# Reading an Interface: A Minibinder for a DUF559 Domain Protein

An exposed phenylalanine on a helix is the landmark of this site, a greasy patch ringed by charged neighbours. The target is a DUF559 domain-containing protein from Actinomycetota, and the binder is an 85-residue helical minibinder.

Target sequence: MSNFLRRHGISGGVRNYNLVIDGTFIACLDVAWPDHRVGIEVDSRRWHMGHAFWERDAARYARLTSHDWRILPVTYGQLKHRGEEFAEHVLRLLSPGLM

Starting binder sequence: MSVAEKALALVEKYAKKGLPTEEEYEEFKREMKEIMPKSKEEFEELFKAIDEKAKEYPNDEAIMSWLLILYGIVNKGKENGEYLN

That phenylalanine is target Phe53. Arg56, Asp57 and Arg60 follow it on the target's helices, a loop from Asp43 to Gly50 lies on one side, and strands carrying Asn18, Phe25 and Asp30 complete the surface. In the starting design, binder helices 3 and 4 cover Phe53, while helix 2 reaches Asn18. All structures and outcomes here are computed by a model; nothing is measured, and real binding is unknown. Each design changes the baseline, meaning the best design so far, and replaces it only if predicted to be better.

Design 1. Glu22 sits on the binder's helix 2. Is p.Glu22Asn expected to increase the affinity of the binder for the target? Prediction: No; a large decrease is expected, and the baseline stays. Glu22 hydrogen-bonds to target Asn18 and packs against Asn18 and Val20. With Asn22, the model no longer places the binder confidently. Asparagine is shorter and uncharged, so it may not replace those contacts.

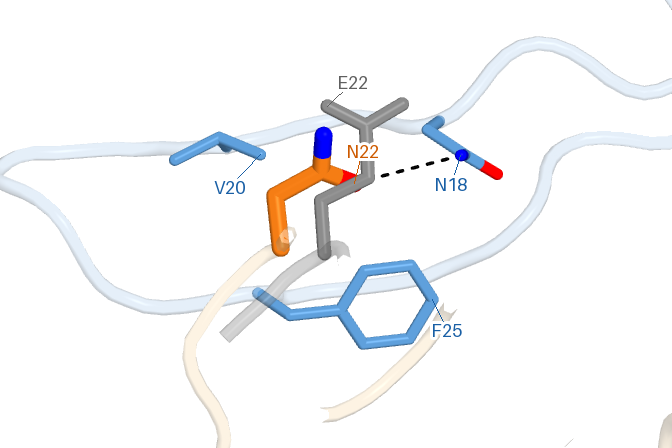
Close-up of p.Glu22Asn near target Asn18, Val20 and Phe25, with the old side chain gray, the new one orange and the target's residues blue. In every panel, a dashed line is a polar contact in that particular model; the discussion ignores those that don't recur across predictions.

Design 2. Met64 lies within helix 4. Characterise the effect of p.Met64Pro on binding to the target. Prediction: Unfavourable; binding suffers, and the baseline stays. Met64 packs on target Ala52 and Phe53, whereas Pro64 only grazes Phe53 and the whole pose shifts. Proline fits poorly inside a helix, which probably contributes.

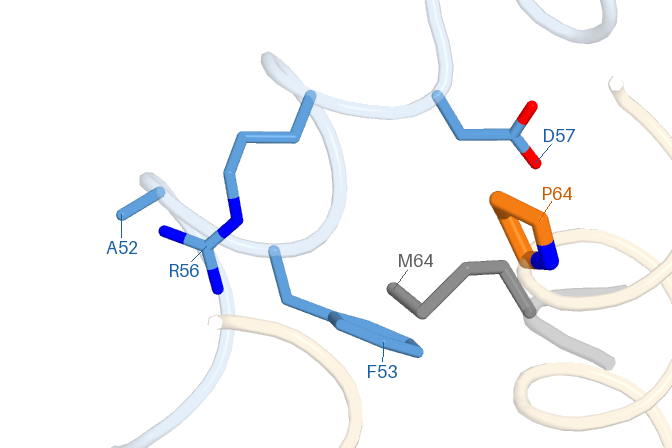
Close-up of p.Met64Pro with target Ala52, Phe53, Arg56 and Asp57.

Design 3. Leu68 is also on helix 4. Categorise p.Leu68Ile: affinity-enhancing, affinity-reducing, or affinity-neutral. Prediction: Affinity-enhancing, by a large margin; this design becomes the baseline. Leu68 touches target Phe53 and Arg56; Ile68 keeps both and adds Asp57 and Arg60. Elsewhere, binder Asp51 now packs on Met49 and hydrogen-bonds to the backbone of Gly50, and Tyr71 reaches Phe53, though Ala54 and Met64 let go of Phe53. The two side chains are equally large and greasy, so the gain likely comes from shape.

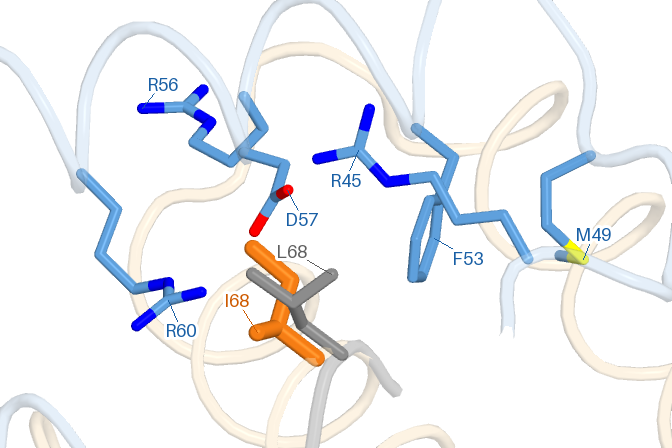
Close-up of p.Leu68Ile with target Arg45, Met49, Phe53, Arg56, Asp57 and Arg60.

Design 4. Glu26 is one helical turn beyond Glu22. Classify the effect of p.Glu26His on binding to the target as increased, decreased, or unchanged. Prediction: Decreased, and strongly; the baseline stays. Both Glu26 and His26 hydrogen-bond to target Asn18, and binder Ala54 even regains Phe53. The contacts therefore do not explain the loss.

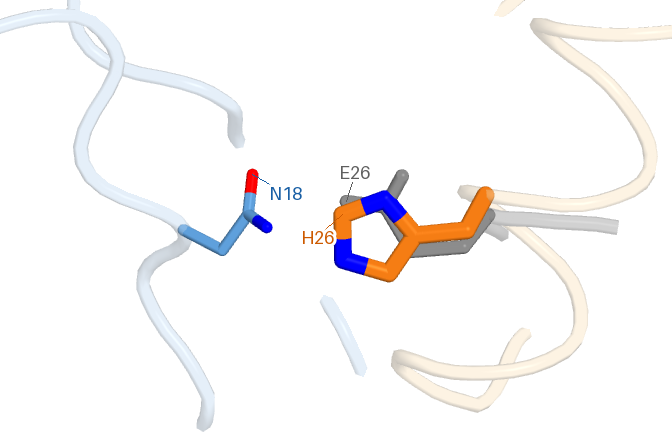
Close-up of p.Glu26His beside target Asn18.

Design 5. Three mutations arrive together: p.Lys55Glu on helix 3, and p.Met64Leu and p.Gly72Arg on helix 4. Could they boost the affinity of the binder for the target? Prediction: Yes, the set likely boosts binding, and it becomes the baseline. Lys55 and Gly72 have no steady target contact beforehand. Glu55 hydrogen-bonds to the backbone of His51 and Ala52, and Leu64 keeps Met64's packing on Arg56. Arg72 forms salt bridges with Asp30 and Asp43, packs on Glu41 and hydrogen-bonds to the backbone of Val42, despite lying near the like-charged Arg60. A positive charge plausibly suits this acidic patch, but the three contributions cannot be separated.

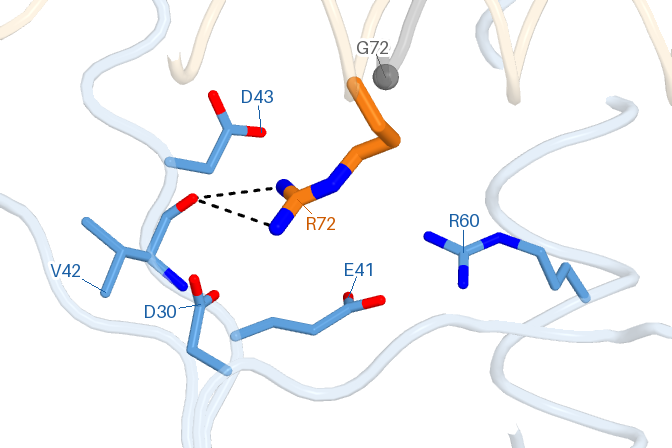
Close-up of p.Gly72Arg with target Asp30, Glu41, Val42, Asp43 and Arg60.

Design 6. Take p.Leu8Ile on helix 1, p.Asp51Ala on helix 3 and p.Asn75Asp on helix 4. Is this trio expected to increase the affinity of the binder for the target? Prediction: No; no real change is expected, and the baseline stays. Position 8 has no steady target contact either way. Ala51 still packs on Met49 but loses Asp51's hydrogen bond to the Gly50 backbone. Asn75 hydrogen-bonds to Asp43; Asp75 instead faces that residue's like charge while hydrogen-bonding to Ser44. These gains and losses may roughly cancel.

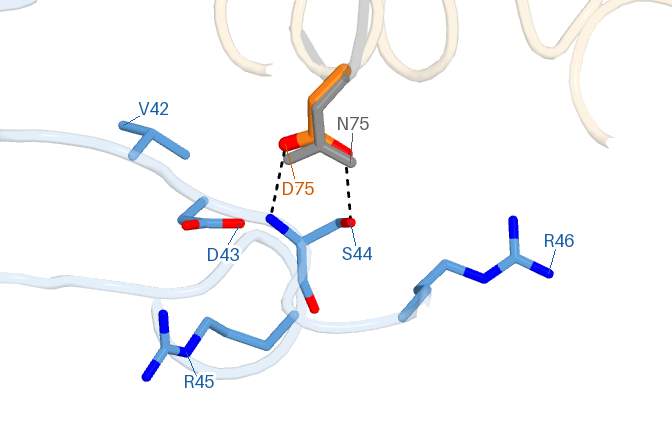
Close-up of p.Asn75Asp with target Val42, Asp43, Ser44, Arg45 and Arg46.

Design 7. Characterise the combined effect of p.Glu55Asp on helix 3 with p.Ile68His and p.Arg72Glu on helix 4. Prediction: Unfavourable; binding suffers heavily, and the baseline stays. Asp55 loses Glu55's hydrogen bonds to the His51 and Ala52 backbone. His68 keeps Phe53, Asp57 and Arg60 but drops Arg56. Glu72 trades Arg72's contacts with Asp30, Glu41, Val42 and Asp43 for a salt bridge to Arg46. Putting a negative charge by the acidic patch probably hurts, though no single mutation can be blamed.

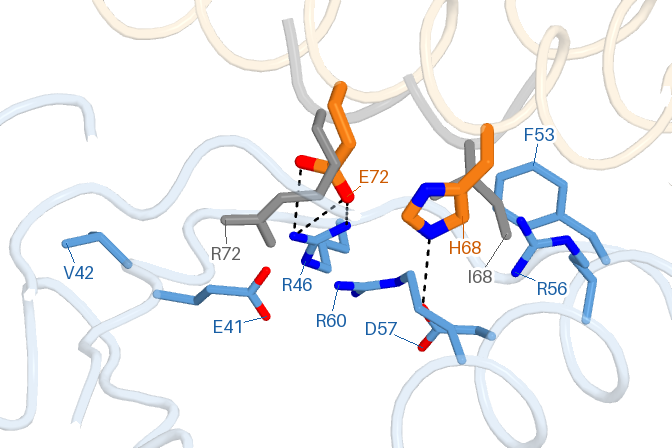
Close-up of p.Ile68His and p.Arg72Glu with target Glu41, Val42, Arg46, Phe53, Arg56, Asp57 and Arg60.

Design 8. Categorise this set as affinity-enhancing, affinity-reducing or affinity-neutral: p.Asp51Gly on helix 3, with p.Trp66Met and p.Glu79Ala on helix 4. Prediction: Affinity-reducing, strongly; the baseline stays. Gly51 has only a trace of Asp51's packing on Met49 and none of its hydrogen bond to Gly50. Glu79 bonds to Ser44 and pairs with Arg46, while Ala79 retains only packing on Tyr76. Position 66 has no steady target contact in either form. Lost polar contacts are a likely factor, shared among the mutations.

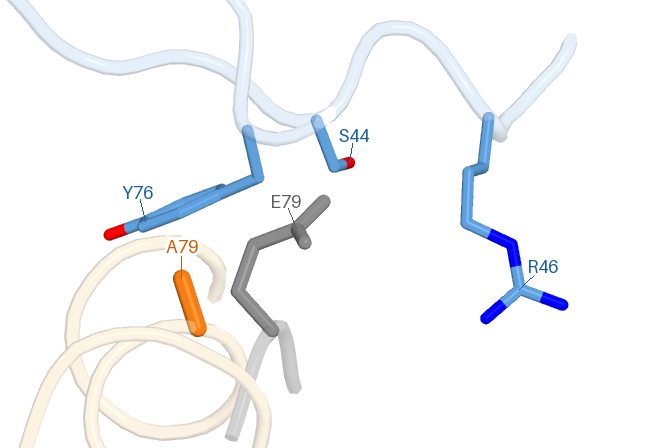
Close-up of p.Glu79Ala with target Ser44, Arg46 and Tyr76.

Design 9. Now p.Tyr25Arg on helix 2 joins p.Ile68Asn and p.Arg72Gly on helix 4. Classify their effect on binding to the target as increased, decreased, or unchanged. Prediction: Decreased, by a large margin; the baseline stays. Tyr25 packs on Asn18, Phe25 and Cys28, Ile68 covers Phe53 and its neighbours, and Arg72 holds the acidic patch. The model finds no dependable placement for the variant, so its new contacts cannot be read. Losing greasy surface and a charge together may be too much.

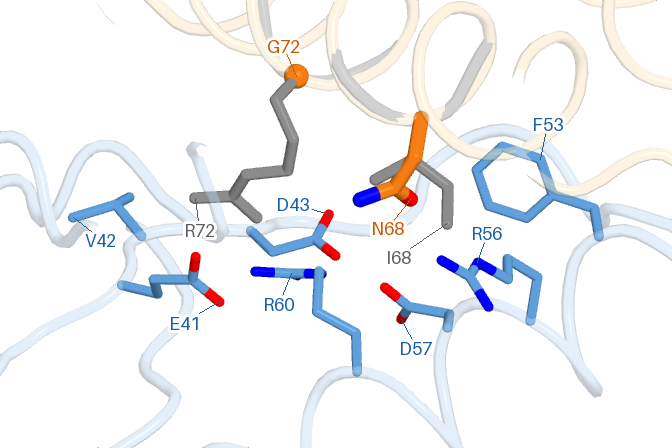
Close-up of p.Ile68Asn and p.Arg72Gly, laid onto the earlier design's pose, with target Glu41, Val42, Asp43, Phe53, Arg56, Asp57 and Arg60.

Design 10. Ser65 is on helix 4. Could p.Ser65Asp boost the affinity of the binder for the target? Prediction: No, binding likely stays level, and so does the baseline. Ser65 hydrogen-bonds to target Arg56; Asp65 makes a salt bridge with it. Meanwhile, binder Lys48 loses Trp47 and Glu79 loses its packing on Ser44, which may offset the added charge pairing.

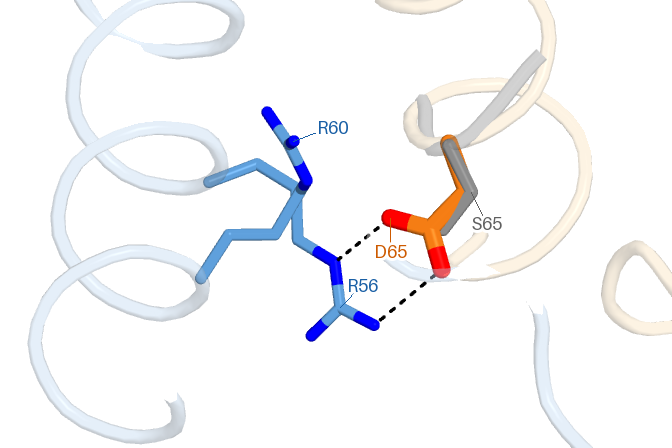
Close-up of p.Ser65Asp with target Arg56 and Arg60.

Design 11. Is the combination of p.Glu26Lys on helix 2, p.Asp51Leu on helix 3 and p.Asn75Glu on helix 4 expected to increase the affinity of the binder for the target? Prediction: No; a large decrease is expected, and the baseline stays. Lys26 hardly meets Asn18, where Glu26 hydrogen-bonds. Leu51 keeps Met49 but not the bond to Gly50. Glu75 swaps Asn75's hydrogen bond to Asp43 for like-charge repulsion. Lost polar pairing probably matters, with the shares unknown.

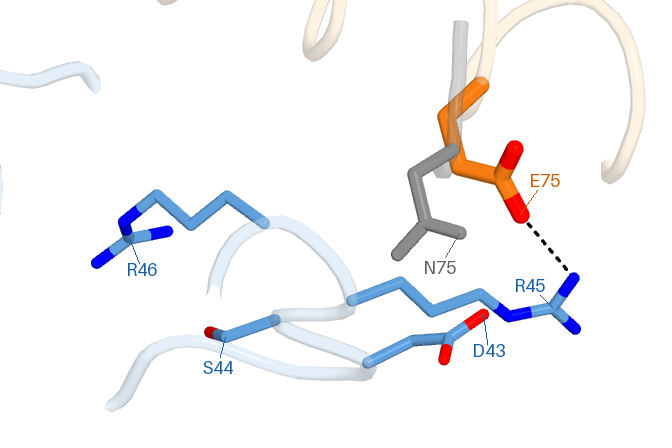
Close-up of p.Asn75Glu with target Asp43, Ser44, Arg45 and Arg46.

Design 12. Characterise the effect of p.Tyr25Glu on helix 2 together with p.Tyr71Glu and p.Arg72Asn on helix 4. Prediction: Unfavourable; binding suffers severely, and the baseline stays. Tyr25 packs on Asn18, Phe25 and Cys28; Tyr71 hydrogen-bonds to Asp43 and packs on Met49 and Phe53; Arg72 grips the acidic patch. No reliable pose remains after the change. Replacing two aromatic rings with acids likely costs greasy contact, but the mutations are not separable.

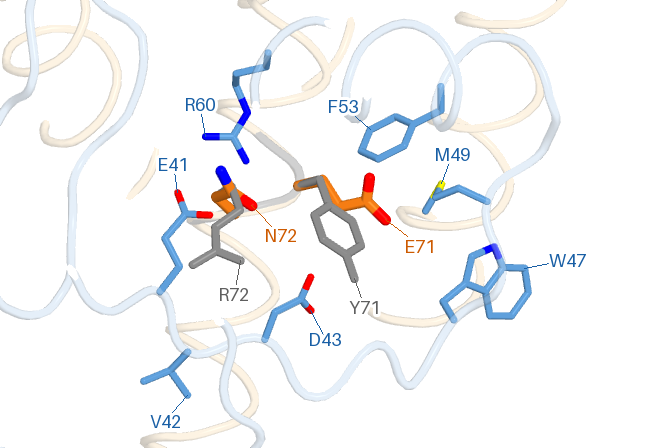
Close-up of p.Tyr71Glu and p.Arg72Asn, laid onto the earlier design's pose, with target Glu41, Val42, Asp43, Trp47, Met49, Phe53 and Arg60.

Design 13. Three helix 4 positions change: p.Leu64Glu, p.Tyr71Lys and p.Glu79His. Categorise the set: affinity-enhancing, affinity-reducing, or affinity-neutral. Prediction: Affinity-reducing, strongly; the baseline stays. Glu64 keeps Leu64's packing on Arg56 and adds a salt bridge. Lys71 still packs on Phe53 but loses Tyr71's contacts with Asp43 and Met49. His79 keeps Tyr76 but gives up Glu79's contacts with Ser44 and Arg46. The new salt bridge apparently does not repay the combined losses.

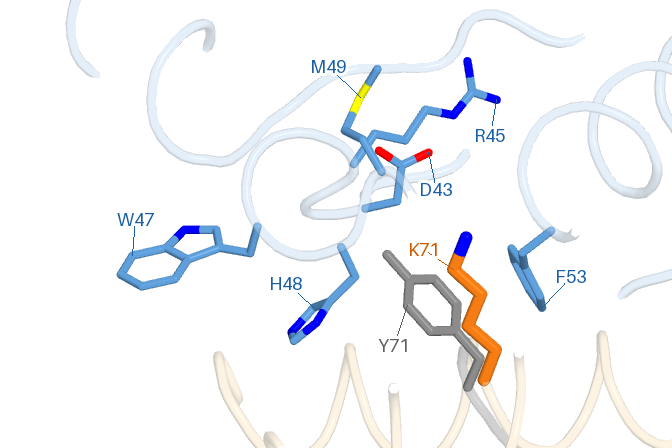
Close-up of p.Tyr71Lys with target Asp43, Arg45, Trp47, His48, Met49 and Phe53.

Design 14. Here p.Tyr25Ser on helix 2 stands alone. Classify its effect on binding to the target as increased, decreased, or unchanged. Prediction: Decreased, by a large margin; the baseline stays. Tyr25 packs on target Asn18, Phe25 and Cys28, and with Ser25 the model loses confidence in the pose. Serine is small and has no ring, so it probably cannot fill that space.

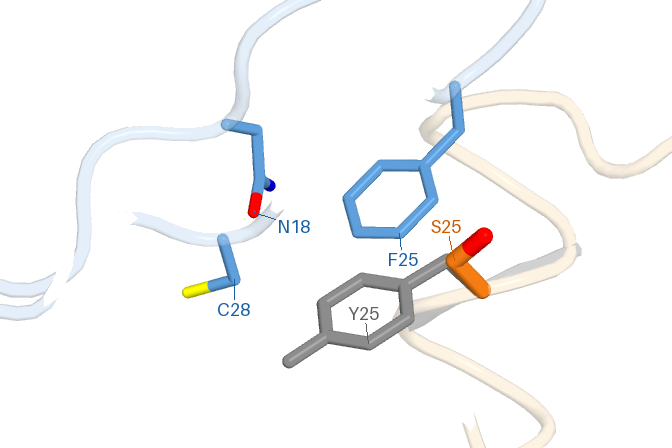
Close-up of p.Tyr25Ser, laid onto the earlier design's pose, with target Asn18, Phe25 and Cys28.

Design 15. The helix 3 mutation p.Asp51Ala returns, this time by itself. Could it boost the affinity of the binder for the target? Prediction: No, it likely reduces binding greatly, and the baseline stays. Ala51 keeps the packing on Met49 but loses the hydrogen bond to the Gly50 backbone. That loss may contribute, yet design 6 carries the same change at no clear cost. The contacts do not settle why.

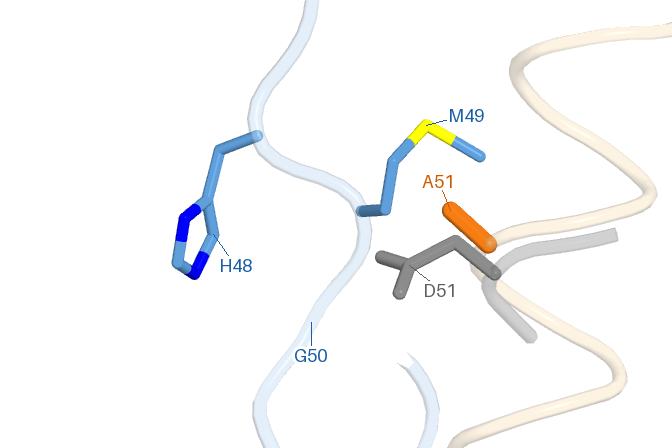
Close-up of p.Asp51Ala with target His48, Met49 and Gly50.

Design 16. Lys78 is near the end of helix 4. Is p.Lys78Arg expected to increase the affinity of the binder for the target? Prediction: No; no real change is expected, and the baseline stays. Lys78 lies near the like-charged Arg46, and Arg78 makes no steady contact. Both side chains are positive, which fits the level result.

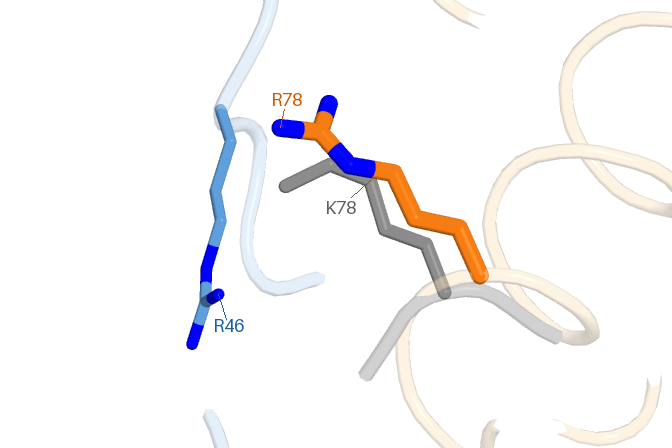
Close-up of p.Lys78Arg beside target Arg46.

The best design overall is therefore the one from design 5. It carries p.Lys55Glu, p.Met64Leu, p.Leu68Ile and p.Gly72Arg, and is predicted to bind far better than the start.

Final binder sequence: MSVAEKALALVEKYAKKGLPTEEEYEEFKREMKEIMPKSKEEFEELFKAIDEKAEEYPNDEAILSWLIILYRIVNKGKENGEYLN

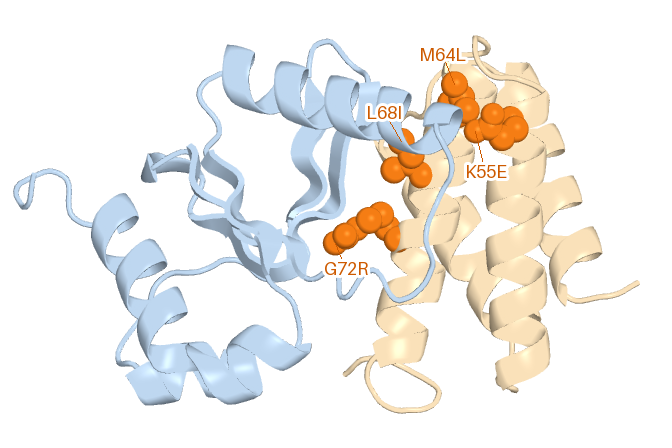
The whole final complex, with the target pale blue, the binder pale orange and the side chains that differ from the start as orange spheres.

What does this target want from a binder? The predictions favor a greasy, well-shaped side chain over Phe53: isoleucine at 68 is preferred to leucine, while histidine and asparagine appear there only in losing combinations. On helix 2, they favor tyrosine at 25 against Phe25 and Cys28, and glutamates at 22 and 26 near Asn18. Single changes at all three positions are costly, although the contacts leave position 26 unexplained.

Beside Asp30, Glu41 and Asp43, arginine at 72 looks well suited, and each set that removes it fares much worse, always with other changes present. Tyrosine at 71 and glutamate at 79 also look worth keeping, on similarly shared evidence. Glutamate at 55 belongs to a winning set, but its own share is unknown. Aspartate at 51 seems valuable alone, yet its loss is tolerated in one combination. Positions 65 and 78 accept the substitutions tried. What to avoid is proline within helix 4, a small side chain at 25 and, more tentatively, added negative charge facing the acidic patch.